# Reading an antibody interface with an HMA domain

The starting design is an antibody Fv facing an HMA domain-containing protein from Bacteroidota. All structures here are computed, and the binding outcomes drawn from them are predictions rather than measurements.

Target: MDSSKTATVKVKGVTCSMDVKMISANVEKLNGVSSCKPGKQGTTTTFDVKFNPALITEKEIFAAVEGTGSCENPKERPYKVKQ

Starting design: VH: EVQLVESGGGLVQPGGSLRLSCAASGFTFGDHYMNWVRQAPGKGLEWVGEIRSSDRSYTTHYAESVKGRFTISRDDSKNSLYLQMNSLKTEDTAVYYCARANYYDWGDGAIVWRFDPWGQGTTVTVSS VL: DIVMTQTPLSLSVTPGQPASISCKSSQSLEVKPGFTLLNWVLQKPGQSPQRLIYEASNRHSGVPDRFSGSGSGTDFTLKISRVEAEDVGVYYCMQSIIPRTFGQGTKLEIK

Residues are numbered sequentially along each chain. The light chain and heavy-chain CDR3 cover a helical stretch of the target from S17 to K29, including the nonpolar M18, M22 and A25. All three heavy-chain CDRs meet a target loop running from C71 to K75. Each trial edits the template, meaning the best design so far.

## Trial 1

Heavy-chain Y104 rests on target M22 and hydrogen-bonds to the backbone of M22 and N26. Were the binder to carry Y104S, how would it fare?

Result: Likely far worse than the template, which stays. The variant cannot be placed reliably. Serine is probably too small to cover the methionine as a ring does.

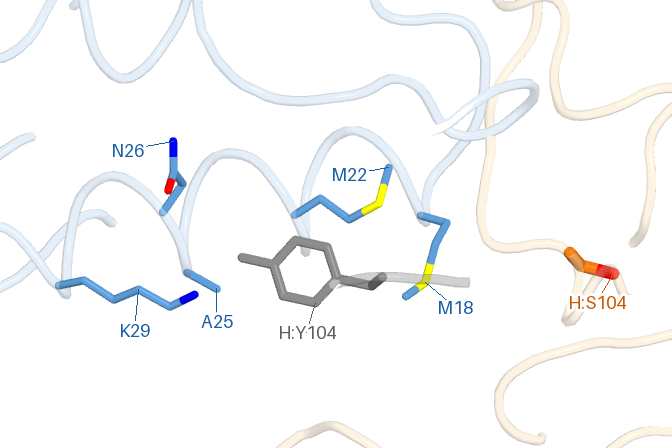
Heavy-chain Y104S, overlaid on the template's pose near target M22 and N26, with the old side chain gray, the new one orange and target residues blue. Here and below, any dashes link polar atoms that lie close in one sampled model; the discussion ignores those that don't recur across predictions.

## Trial 2

Heavy-chain S53 grazes target K75, while heavy-chain D55 forms a salt bridge with it. Should S53T with D55Y be expected to enhance or reduce affinity?

Result: Expected to reduce it, so neither is kept. The pose is uncertain, but losing the negative charge beside the lysine is a plausible cause.

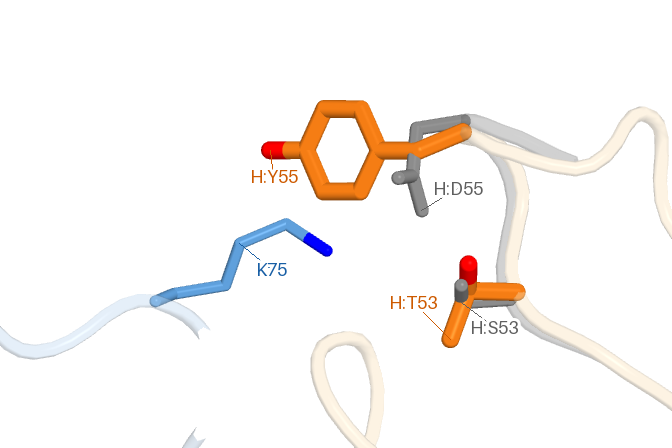
Heavy-chain S53T and D55Y, overlaid on the template's pose beside target K75.

## Trial 3

Heavy-chain N102 hydrogen-bonds to the backbone of target C71 and E72, and light-chain Y54 to target S17. What do N102F and Y54L do to binding?

Result: They leave predicted binding about unchanged, and the template stays. The phenylalanine lies against target E72, the leucine makes no lasting contact, and heavy-chain H32 loses its contacts. New packing, including light-chain F35 on target M22, may offset the lost hydrogen bonds.

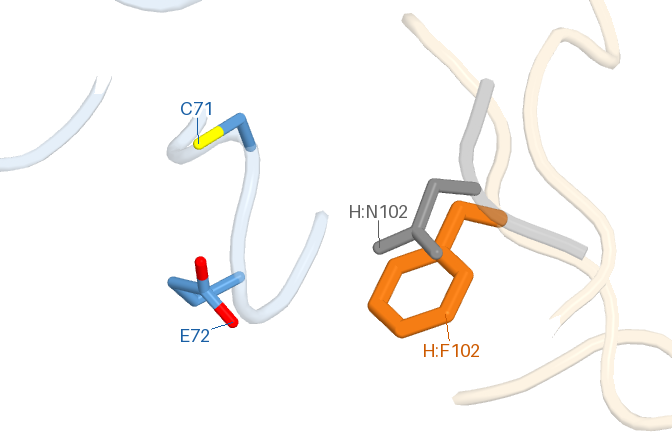
Heavy-chain N102F beside target C71 and E72.

## Trial 4

Heavy-chain H32 touches target N73 and hydrogen-bonds to the E72 backbone. Heavy-chain Y103 touches target P74 and hydrogen-bonds to K75. Should H32Y with Y103W be avoided?

Result: No, the pair boosts predicted binding and enters the template. Heavy-chain Y32 keeps the old contacts and adds target P74, while the tryptophan covers P74 and K75. Broader ring contact with this loop may help, though neither edit can be credited alone.

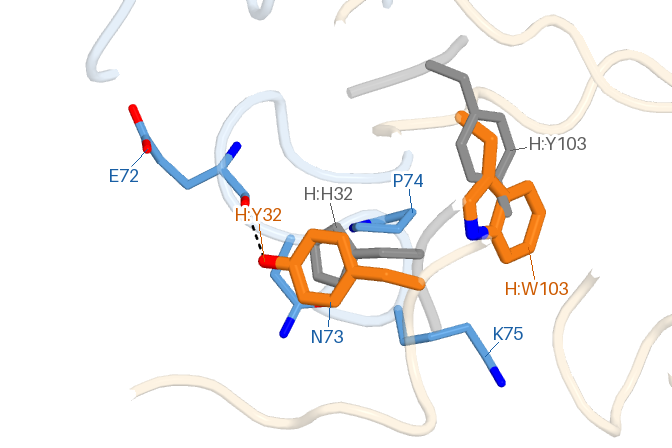
Heavy-chain H32Y and Y103W along target E72 to K75.

## Trial 5

Heavy-chain Y32 contacts target E72, N73 and P74, and heavy-chain G107 only brushes target K29. Does Y32W with G107W represent an improvement?

Result: No, a predicted regression, and both are dropped. No dependable pose emerges. Either tryptophan could crowd the interface, and replacing glycine may restrict the binder's loop.

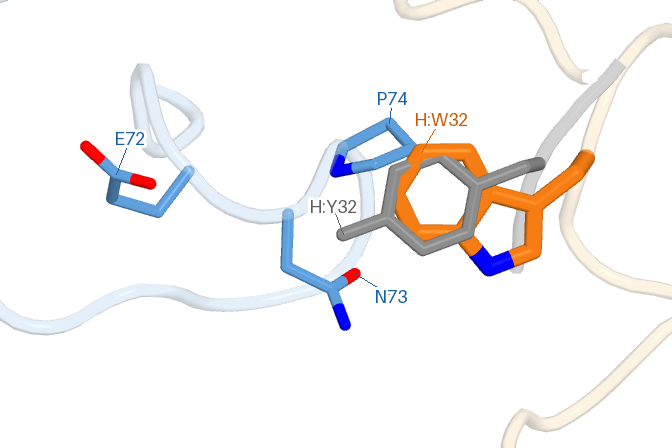
Heavy-chain Y32W beside target E72, N73 and P74.

## Trial 6

Heavy-chain W103 covers target P74 and K75, while heavy-chain D105 hardly reaches target K29. Is W103M with D105Y an improvement over the template?

Result: No, it is a predicted step backward and is set aside. The methionine touches only target P74, the tyrosine meets P74 and K75, and the binder shifts. Contacts are both gained and lost elsewhere, leaving no clear single cause.

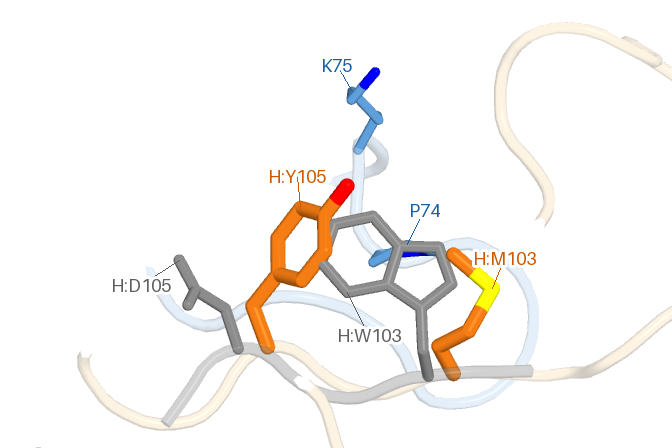
Heavy-chain W103M and D105Y near target P74 and K75, with the template overlaid on the new pose.

## Trial 7

Heavy-chain D31 hydrogen-bonds to target N73 and lies against N73 and K75. Light-chain Y54 now touches target M18. How would a binder carrying D31I and Y54H fare?

Result: Likely far worse than the template, which stands. Its placement is uncertain. Isoleucine cannot supply the aspartate's hydrogen bond or charge, although the light-chain edit may also contribute.

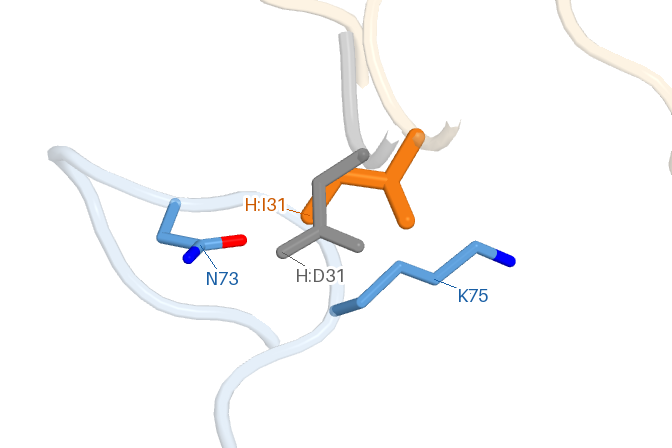
Heavy-chain D31I beside target N73 and K75.

## Trial 8

Heavy-chain Y104 rests on target M22 and hydrogen-bonds to its backbone. Heavy-chain W113 touches target M18, M22 and C71. Is Y104F with W113Y expected to enhance or reduce affinity?

Result: Expected to enhance it, and both are carried forward. The phenylalanine stays on target M22 and the tyrosine on M18, while heavy-chain W106 gains contact with target K29 and light-chain F35 with target K21. Smaller aromatics may let the binder settle better against the helix.

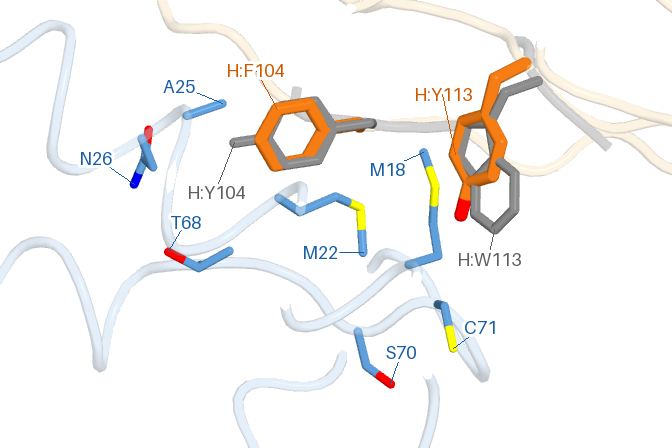
Heavy-chain Y104F and W113Y near target M18, M22 and C71.

## Trial 9

Heavy-chain D105 skims target N26 and K29, and heavy-chain Y113 sits on target M18. What do D105L and Y113W do to binding?

Result: They severely impair predicted binding and are discarded. Without a trustworthy pose, the larger ring and the lost charge both remain possible causes.

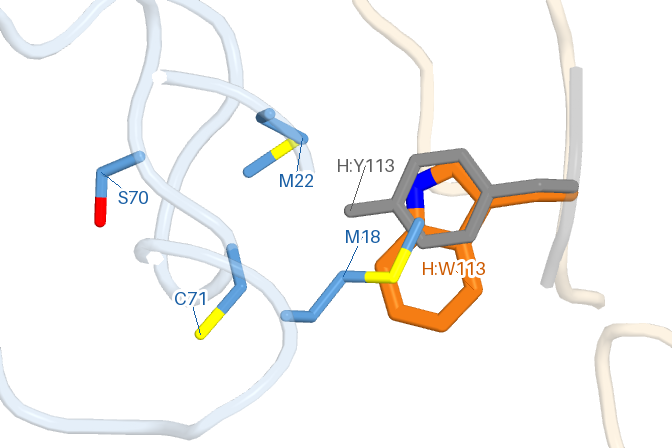
Heavy-chain Y113W, overlaid on the template's pose near target M18, M22 and C71.

## Trial 10

Heavy-chain F104 touches target M22, and heavy-chain R114 hydrogen-bonds to the backbone of target C71. Should F104Y with R114Y be avoided?

Result: Yes, predicted binding drops sharply, so the template stays. The new contacts are uncertain. Earlier templates accommodate heavy-chain Y104, which casts suspicion on losing the arginine without proving it responsible.

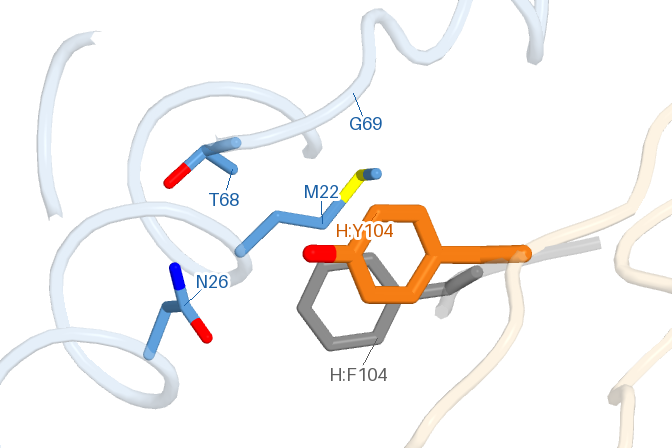
Heavy-chain F104Y near target M22, N26 and T68.

## Trial 11

Heavy-chain Y32 lies against target N73 and P74 and hydrogen-bonds to the E72 backbone. Does Y32F represent an improvement?

Result: Yes, a predicted improvement, and it joins the template. The ring still meets target N73 and P74, but the hydrogen bond is gone. Packing seems to matter more here, perhaps because the hydroxyl's bond does not repay the cost of shedding water.

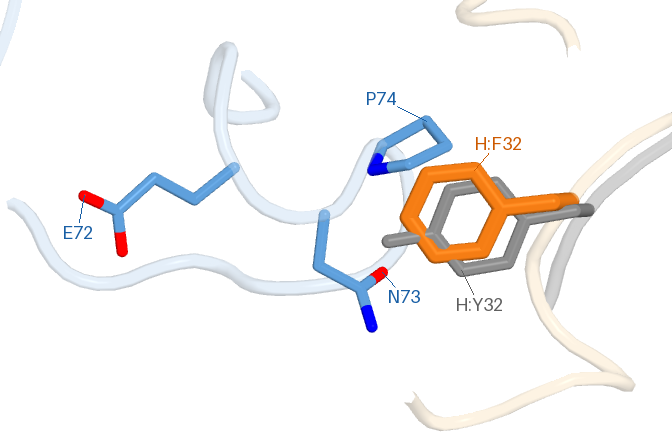
Heavy-chain Y32F beside target E72, N73 and P74.

## Trial 12

Heavy-chain D105 grazes target N26 and K29, while the backbone of light-chain G34 hydrogen-bonds to target K21. Is D105I with G34Y an improvement over the template?

Result: No, it is a large predicted step backward and is not kept. The isoleucine has no stable contact. The tyrosine retains the backbone bond and adds packing against target K21, A25 and E28, so the contacts do not explain the drop. Glycine's flexibility or aspartate's charge may matter.

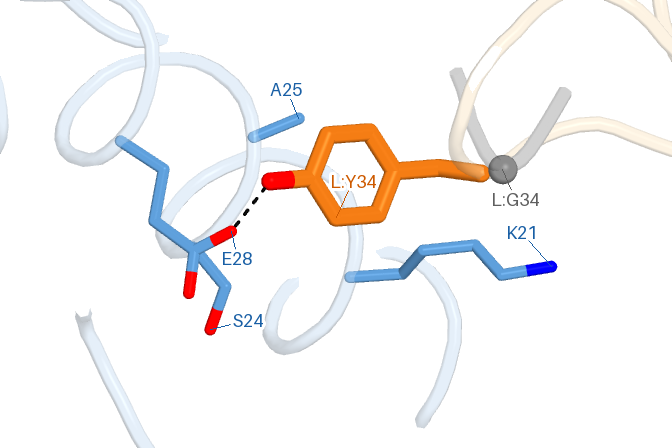
Light-chain G34Y near target K21, A25 and E28.

## Trial 13

Heavy-chain Y113 now touches both target M18 and M22. Were the binder to carry Y113W alone, how would it fare?

Result: Likely far worse than the template, which is retained. No pose is convincing. Tryptophan makes contacts here in earlier templates, but tyrosine's smaller ring probably fits this one better.

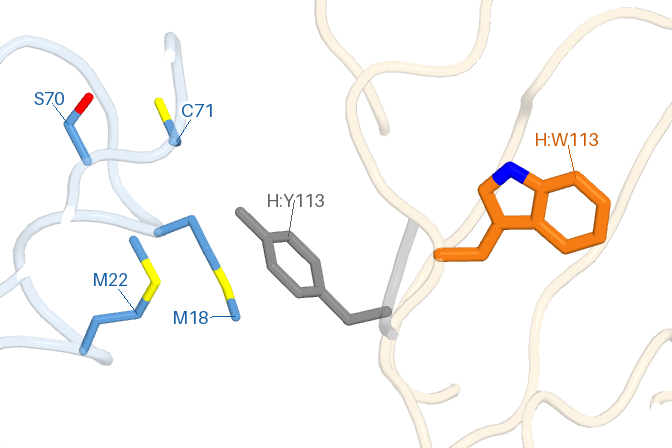
Heavy-chain Y113W, overlaid on the template's pose beside target M18, M22, S70 and C71.

## Trial 14

Heavy-chain W103 covers target P74 and K75, while light-chain P33 makes no lasting target contact. Is W103Y with P33F expected to enhance or reduce affinity?

Result: Expected to enhance it, and both enter the template. The tyrosine keeps target P74, the phenylalanine reaches target A25 and K29, and light-chain F35 regains target M22. Wider coverage of the helix is a plausible reason, though the edits are not tested separately.

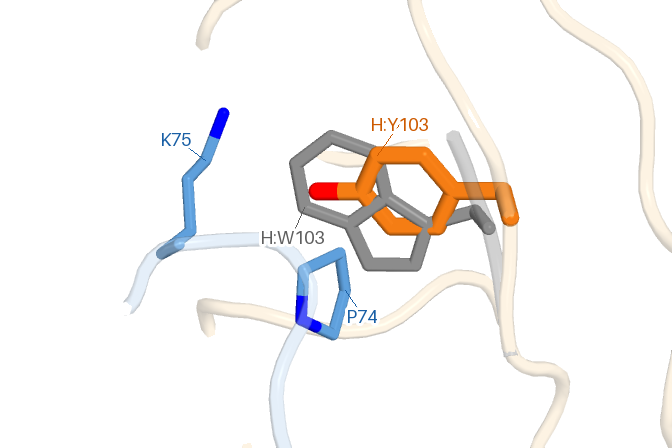
Heavy-chain W103Y beside target P74 and K75.

## Trial 15

Heavy-chain D31 still hydrogen-bonds to target N73 and touches K75. What does D31K do to binding?

Result: It greatly impairs predicted binding and is dropped. The variant cannot be positioned with confidence, but a positive side chain would probably repel target K75.

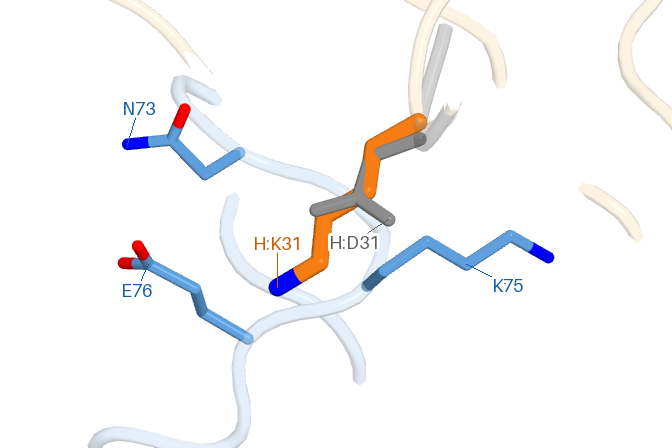
Heavy-chain D31K near target N73, K75 and E76.

## Trial 16

Heavy-chain F104 now contacts target M22, A25 and N26, and heavy-chain R114 bonds to the target's C71 backbone. Should F104L with R114Y be avoided?

Result: Yes, predicted binding falls steeply, and the template stands. The leucine reaches only target M22, the tyrosine scarcely meets C71, and heavy-chain D31 loses target N73. Reduced helix coverage and the missing arginine may both count, despite new backbone bonds elsewhere.

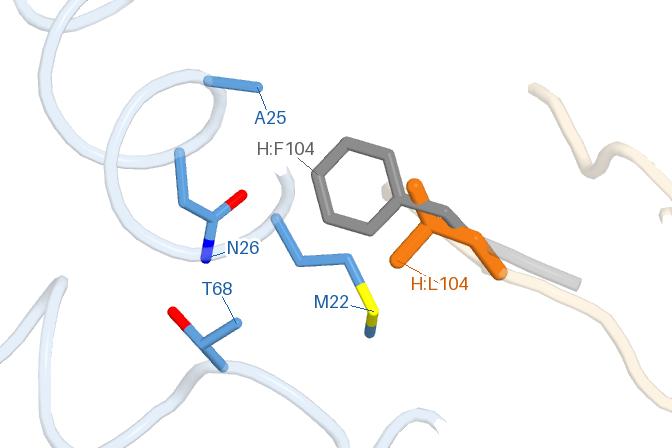
Heavy-chain F104L near target M22, A25 and N26.

## Trial 17

Heavy-chain D31 lies against target N73 and K75, hydrogen-bonding to the former. Does D31N represent an improvement?

Result: No, a predicted regression, so aspartate stays. Asparagine keeps the hydrogen bond and the contact with target K75 but loses packing against N73. The two side chains are similar in shape, which suggests that the negative charge itself helps.

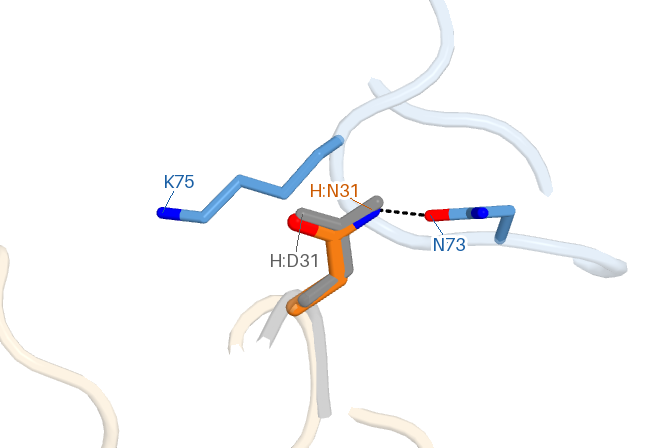
Heavy-chain D31N beside target N73 and K75.

## Trial 18

Heavy-chain D55 forms a salt bridge with target K75, and heavy-chain Y113 rests on target M18 and M22. Is D55E with Y113I an improvement over the template?

Result: No, it is a large predicted step backward, and neither is kept. Glutamate preserves the bridge, but isoleucine touches only target M18, and heavy-chain D31 loses target N73. These losses may outweigh new polar contacts with target E72.

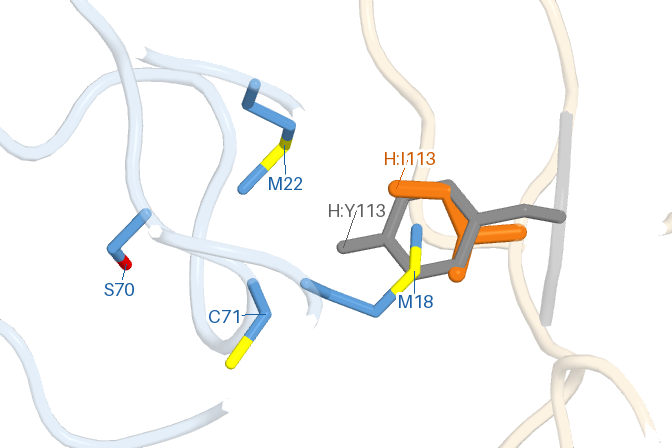
Heavy-chain Y113I near target M18, M22 and C71.

## What this target wants from a binder

The best design comes from trial 14 and is predicted to bind far better than the start. It differs by heavy-chain H32F, Y104F and W113Y and light-chain P33F.

Final design: VH: EVQLVESGGGLVQPGGSLRLSCAASGFTFGDFYMNWVRQAPGKGLEWVGEIRSSDRSYTTHYAESVKGRFTISRDDSKNSLYLQMNSLKTEDTAVYYCARANYFDWGDGAIVYRFDPWGQGTTVTVSS VL: DIVMTQTPLSLSVTPGQPASISCKSSQSLEVKFGFTLLNWVLQKPGQSPQRLIYEASNRHSGVPDRFSGSGSGTDFTLKISRVEAEDVGVYYCMQSIIPRTFGQGTKLEIK

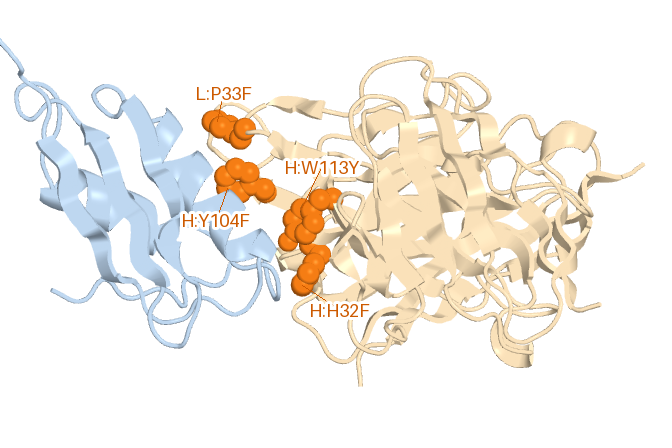
The final complex, with the target pale blue, the binder pale orange and side chains that differ from the start as orange spheres.

Along the target helix, the predictions favor aromatic cover for M18, M22 and A25, supplied by heavy-chain F104 and Y113 and light-chain F33 and F35. Target K21 takes a salt bridge from light-chain E55 and a backbone hydrogen bond from light-chain G34.

At the target loop, they favor rings against P74, from heavy-chain F32 and Y103, and negative charges near target K75, from heavy-chain D31 and D55. Heavy-chain N102 and R114 hold the backbone of target C71.

Single edits give the firmest guidance: in the heavy chain, the predictions prefer aspartate to asparagine or lysine at 31, phenylalanine to tyrosine at 32, a ring to serine at 104, and tyrosine to tryptophan at 113. Paired edits argue more tentatively against replacing heavy-chain D55, D105 or R114, or putting bulky residues at heavy-chain G107 or light-chain G34. Extra contacts alone do not ensure better predicted binding.